Sequence variants of a minibinder against a bacterial PadR protein

The target is a bacterial transcription regulator PadR N-terminal domain-containing protein: MSTPTIGSLELAALLAVARLGEEAYGLAIRRDLAARLGRDHSVGAIYTTLQRLEDKGLLTSHASAPLPVRGGRSRRHFTLTGAGTRALRAAQRQAVSMWAGVGLLGPEPA

The starting minibinder is: MSIESFEFEFKGEKYWIHVNEDKGKFSIYDNEANLLLEPSKKELDAVIEFLRKKGVKVKRFKSQDEYLKYQ

This is the structural model for those sequences.
């Protein structure tokens, strides 16, 4: 009841942040999700999703120091909060439960 | 309505304007998802007018320093 609802793209983005660690910035997250999901999402879709997760208390973010090759550019990095980590663990347990007994991953027919 | 991103083109370059209406702010990202820290006054004015035409309410930033404060 008190656990916030997480959409499918939100869960994917949380996982990308967890995988990327210190390198979890917008372009890296976008590229990670494209490789995992087999399709690309716009910069806008990624940042909207990340902002929603931050508003839910599952991520925090900060802007990095300016990049040396582009005057006035930086990267916004995202980090899991304790609540974000707990949400991922709960989602993992739920996924294991939901897949139990399905049988689609059984041996291929002869 | 409170969080939204818009594609925006200025002088042949593509940008993304990320709006958080609840906080009355916006951020400008380039096509490589890098945050713009020092948009020019012309860029800021163009973005603000674009958002006004979309019906989005954001804080009016009078300078790069004011814009940066909310990043």
């Amino acid at each position: 009841m008190s656990t916030p609802t997480i959409g499918s793209l939100e869960l994917a983005a949380l996982l990308a942040v967890a995988r990327l660690g210190e390198e979890a910035y917008g372009l890296a997250i976008r590229r990670d999700l494209a490789a995992r999901l087999g399709r690309d999402h716009s910069v806008g879709a990624i940042y909207t999703t990340l902002q929603r997760l931050e508003d839910k208390g599952l991520l925090t973010s900060h802007a990095s120091a300016p990049l040396p090759v582009r005057g006035g550019r930086s990267r916004r990095h995202f980090t899991l909060t304790g609540a974000g980590t707990r949400a991922l663990r709960a989602a993992q347990r739920q996924a294991v439960s939901m897949w139990a007994g399905v049988g689609l991953l059984g041996p291929e027919p002869a | 309505m409170s969080i939204e991103s818009f594609e925006f083109e200025f002088k042949g370059e593509k940008y993304w304007i990320h709006v958080n209406e609840d906080k009355g702010k916006f951020s400008i990202y380039d096509n490589e998802a890098n945050l713009l820290l020092e948009p020019s006054k012309k860029e800021l004015d163009a973005v603000i007018e674009f958002l006004r035409k979309k019906g989005v309410k954001v804080k009016r930033f009078k300078s790069q320093d004011e814009y940066l404060k909310y990043q």

All structures and outcomes described here are computed predictions, plausible but untested by experiment.

1. Is binding lost with the binder mutation H18->Q? Result: No, a gain is predicted. On the binder's second strand, glutamine keeps histidine's contact with target Y47 and adds a hydrogen bond to the backbone of target T48, which may explain the gain. Binder I3 and N20 also reach target D55. This candidate becomes the parent sequence, on which further mutations are made.

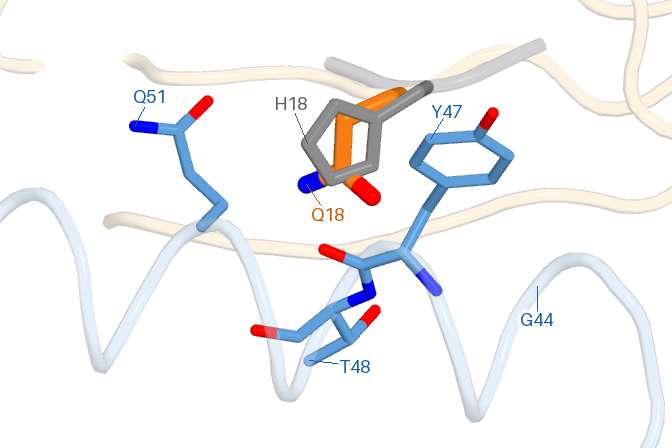
H18->Q, with the old side chain gray, the new one orange, and target G44, Y47, T48 and Q51 blue. These views use one predicted model apiece and draw its polar contacts as dashes; some don't hold up in repeat predictions, and the text doesn't count them.

2. Does Q18->E retain, exceed or fall short of the parent sequence's binding? Result: It is predicted to fall far short. The model cannot place this candidate reliably, so its contacts are unknown. Glutamate may fail because it brings a charge against target Y47 and cannot donate glutamine's hydrogen bond to the target backbone.

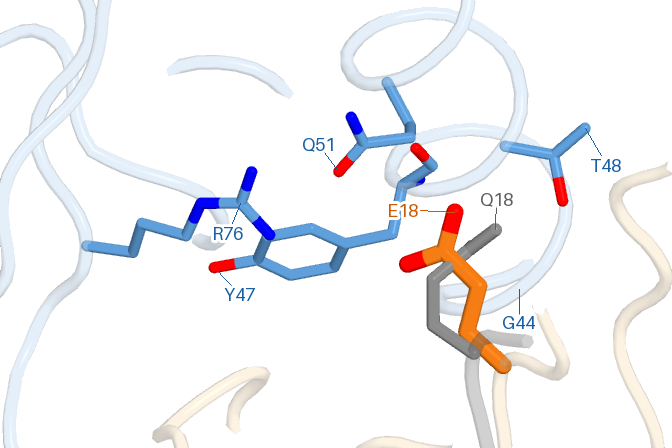
Q18->E beside target G44, Y47, T48, Q51 and R76.

3. Is the S27->T candidate a stronger or weaker binder than the parent sequence? Result: Weaker, as modelled. Serine on the third strand grazes target R76, whereas threonine makes no lasting contact. Binder Q18 shifts toward target Q51 and the Y47 backbone, and binder I3 leaves target T48 and D55, suggesting that the extra bulk disturbs the fit.

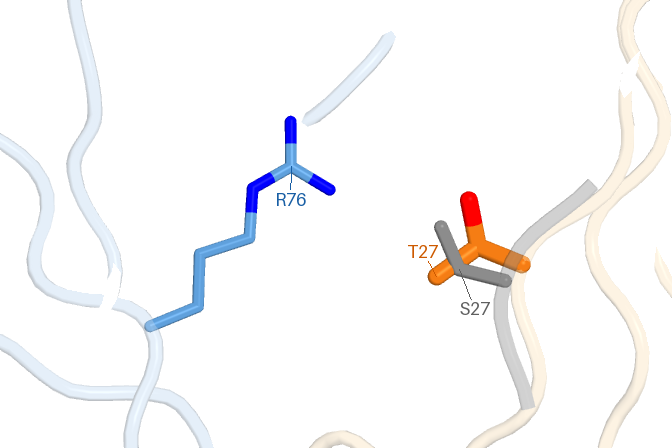
S27->T beside target R76.

4. Would the D22->K candidate outcompete the parent sequence for the target? Result: Yes, it is expected to. Neither residue at this loop position holds a contact with the target, so contacts do not explain the gain. Reversing the charge might improve longer-range electrostatics. K22 is carried forward.

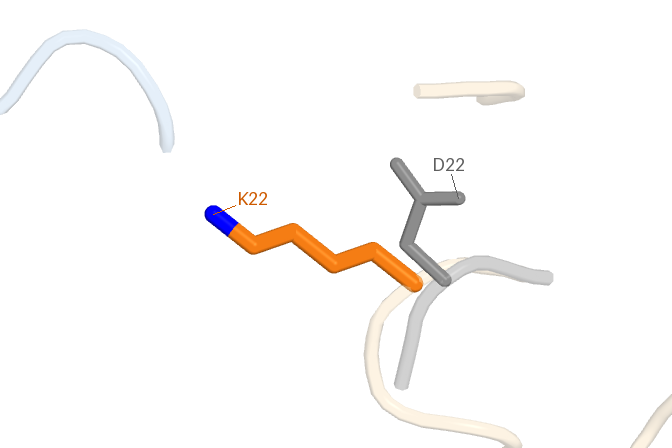
D22->K, with no target residue close enough to be drawn.

5. Is binding impaired by Q18->L/E32->D? Result: Not at all; predicted binding is enhanced. Leucine trades glutamine's hydrogen bonds to target T48 for packing against target Y47, T48 and Q51, whose ring and aliphatic portions plausibly suit a hydrophobic partner. In a binder loop, the shorter D32 gives up a salt bridge to target R70 and only brushes target L27. Neither mutation can take sole credit, and both join the parent sequence.

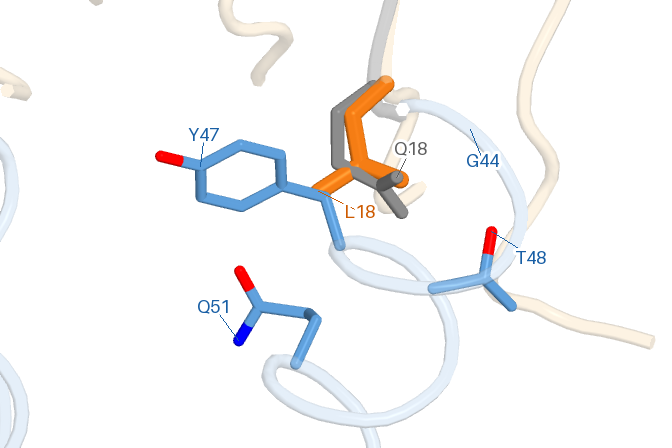
Q18->L beside target G44, Y47, T48 and Q51.

6. Is binding to the target diminished in the S5->V candidate? Result: No, it is computed to be about the same. Serine on the first strand lies against target G44, while valine meets target T48 in a shifted pose. New hydrogen bonds, from binder V19 to target Q51 and binder K22 to target D55, may offset contacts lost by binder W16, L18 and N20. The parent sequence keeps S5.

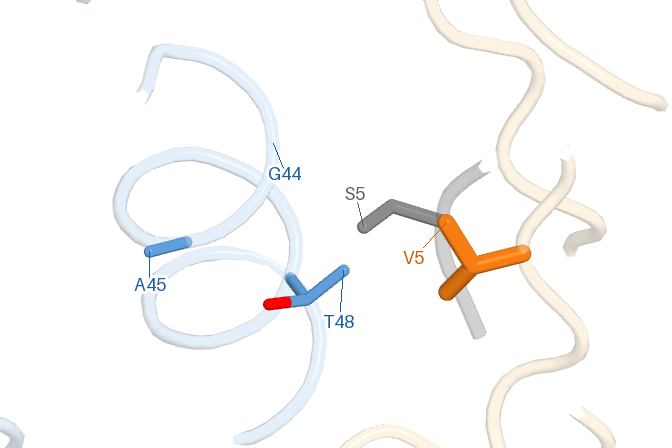
S5->V beside target G44, A45 and T48.

7. Is binding lost with S27->Y? Result: Yes, predicted binding declines. Despite its size, tyrosine only skims target Q51 and R76, while binder Q71 loses its hydrogen bonds to that arginine and binder L37 leaves target P66. As with threonine, a residue larger than serine seems to unsettle other contacts.

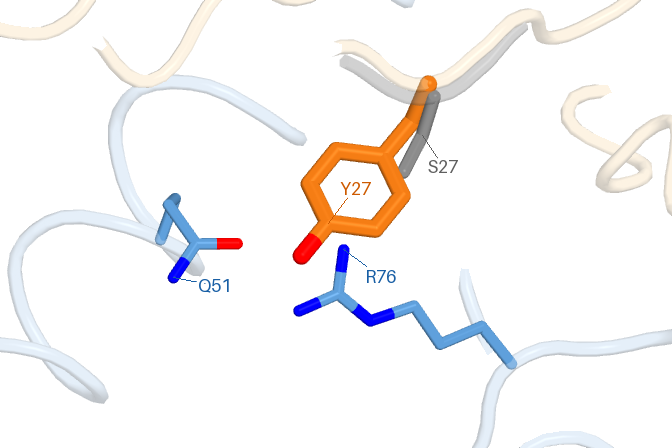
S27->Y beside target Q51 and R76.

8. Does L18->M/K23->L retain, exceed or fall short of the parent sequence's binding? Result: It falls short in the prediction. Methionine stays against target Y47 and T48 but misses Q51. Replacing the binder's loop residue K23 removes a salt bridge to target D55, and binder N20 loses its hydrogen bond there too. Either mutation could be responsible.

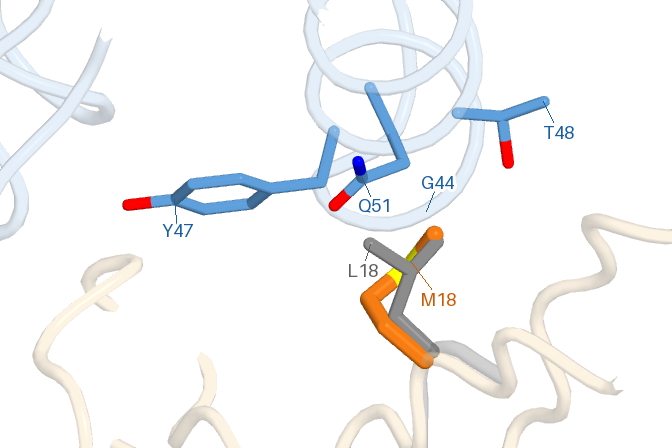
L18->M beside target G44, Y47, T48 and Q51.

9. Is the L18->H candidate a stronger or weaker binder than the parent sequence? Result: Much weaker, by prediction. Histidine touches target Y47, T48 and Q51 just as leucine does, but binder N20 and K23 disengage from target D55. A rigid, polar ring probably fits this patch less well than leucine, even with the same neighbours.

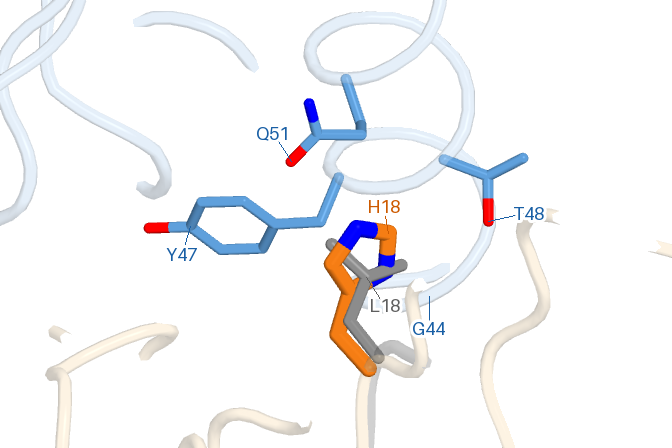
L18->H beside target G44, Y47, T48 and Q51.

10. Would the E13->Q candidate outcompete the parent sequence? Result: Plausibly not; they are modelled as evenly matched. This second-strand position has no persistent target contact before or after, which may be why removing its charge matters little. E13 stays.

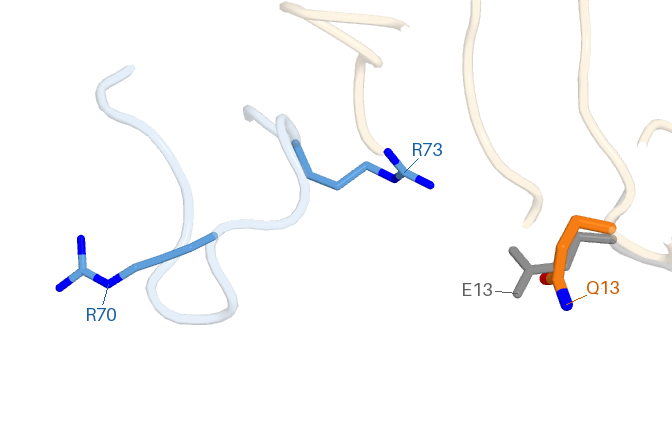
E13->Q with target R70 and R73.

11. Is binding impaired by A33->K? Result: Yes, severely so in the model. Alanine on the fourth strand nestles against target G26, L27 and V43, and its backbone hydrogen-bonds to target Y47. Lysine keeps all but the G26 contact, while binder S5 and W16 lose touch with target G44 and S42, respectively. The site appears too tight for a long, charged side chain.

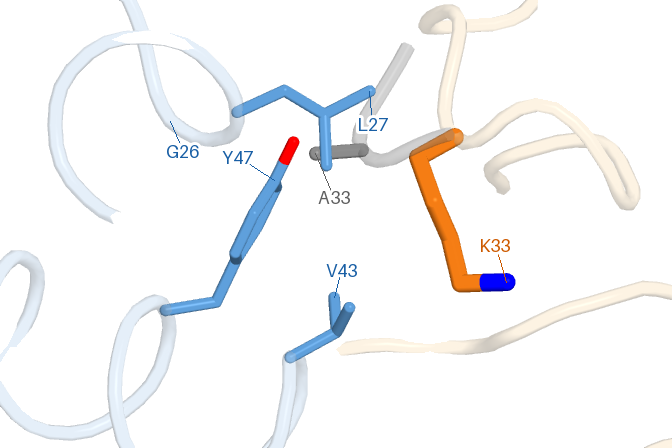
A33->K beside target G26, L27, V43 and Y47.

12. Is binding to the target diminished in the Q71->S candidate? Result: Yes, a decrease is predicted. The binder's C-terminal glutamine hydrogen-bonds to target R76 through both backbone and side chain. Serine makes only glancing contact, presumably because it is too short, and added packing by binder L37 against target G72 and R73 does not compensate.

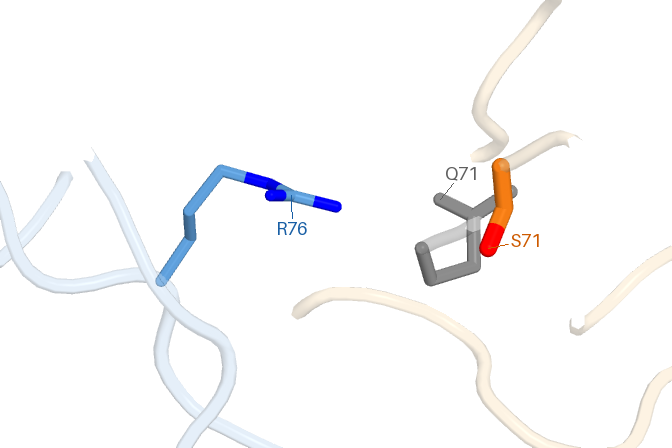
Q71->S beside target R76.

13. Is binding lost with S5->N/Y29->L? Result: Yes, predicted binding declines sharply. Asparagine stays against target G44 and adds a hydrogen bond to target T48. On the third strand, leucine keeps contact with target Y47 and adds V43, but lacks tyrosine's hydrogen bond to target R76. Binder Q71 also loses its side-chain bond to that arginine. A looser hold on R76 is a plausible cause, though neither mutation is tested alone.

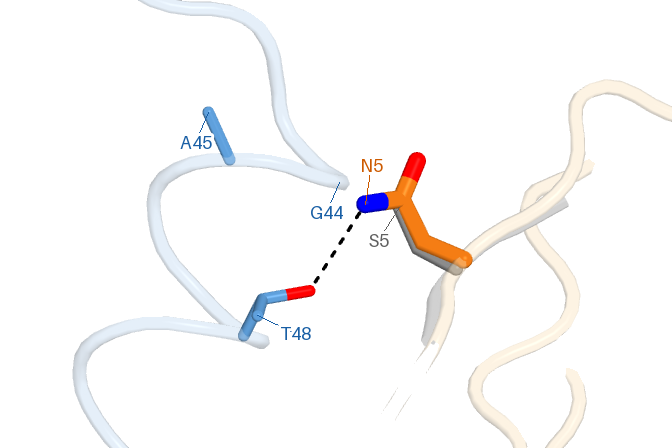
S5->N beside target G44, A45 and T48.

14. Does E13->D retain, exceed or fall short of the parent sequence's binding? Result: It is expected to retain it. The shorter acid, like glutamate, forms no lasting target contact, and binder L37 slips off target P66 at no evident cost. The parent sequence is unchanged.

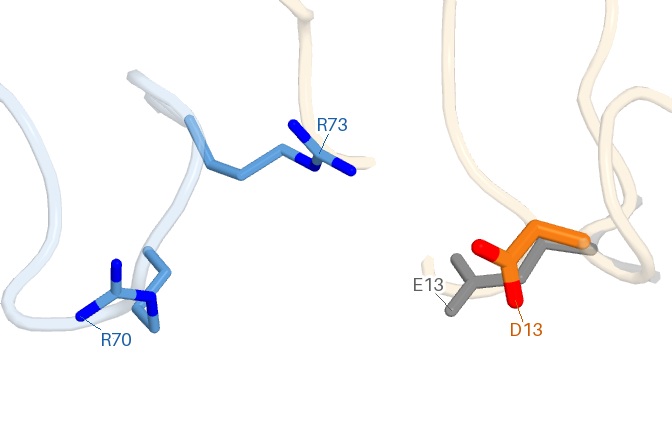
E13->D with target R70 and R73.

15. Is the L37->K candidate a stronger or weaker binder than the parent sequence? Result: Neither; it is predicted to be about on par. This loop residue exchanges target P66 for A63 but keeps its contact with target S74 and its backbone bond to target G72. A new salt bridge from binder E43 to target R73 may balance losses at target T48 and D55. The mutation is not adopted.

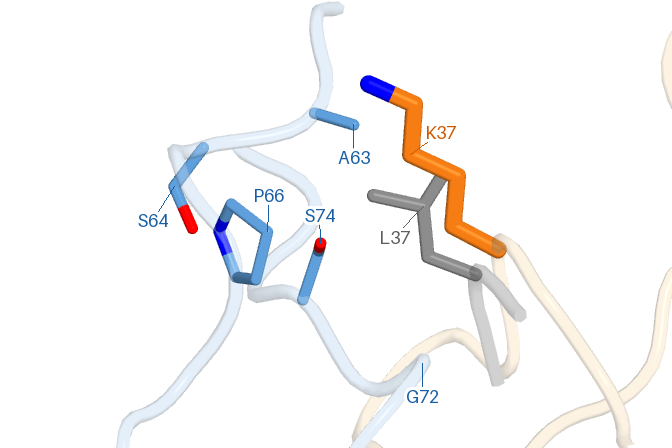
L37->K beside target A63, S64, P66, G72 and S74.

16. Would the L18->F/D30->G candidate outcompete the parent sequence? Result: No, it is predicted to lose by a wide margin. No reliable bound arrangement emerges, so explanations are tentative. Phenylalanine may crowd leucine's site beside target Y47, while glycine removes the side chain that pairs with target R73 and may loosen the binder's third strand. Their effects cannot be separated.

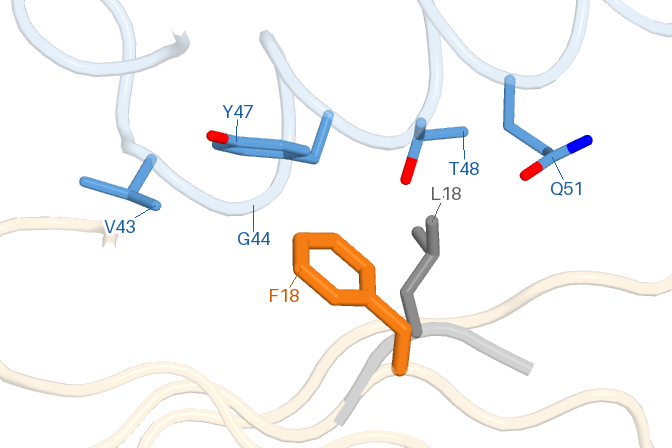
L18->F beside target V43, G44, Y47, T48 and Q51.

The best design overall is candidate 5, which differs from the start by H18->L/D22->K/E32->D and is predicted to bind far better, with a confidently modelled interface: MSIESFEFEFKGEKYWILVNEKKGKFSIYDNDANLLLEPSKKELDAVIEFLRKKGVKVKRFKSQDEYLKYQ

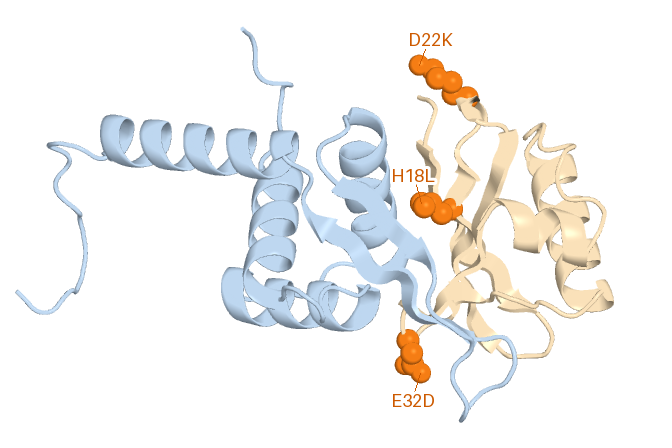
The final complex, with the target pale blue, the binder pale orange, and side chains that differ from the start as orange spheres.

Against this target, the predictions favor a medium-sized hydrophobic residue, leucine, at binder position 18, facing target Y47, T48 and Q51. They prefer small residues at binder positions 27 and 33, lysine over aspartate at 22, and a glutamine at 71 that joins binder Y29 in hydrogen-bonding to target R76. The modelled interface also rests on hydrophobic packing by binder I3 and W16, backbone pairing of binder L35, L37 and E38 with target S74 and G72, and salt bridges from binder K23 and D30 to target D55 and R73, though no candidate isolates these contributions.

Binder positions 13 and 37 tolerate the mutations tried, as position 5 does valine. The predictions argue against glutamate or histidine at 18, threonine or tyrosine at 27, lysine at 33 and serine at 71. They also suggest caution in replacing K23, Y29 or D30, each of which is changed only within an unfavorable pair.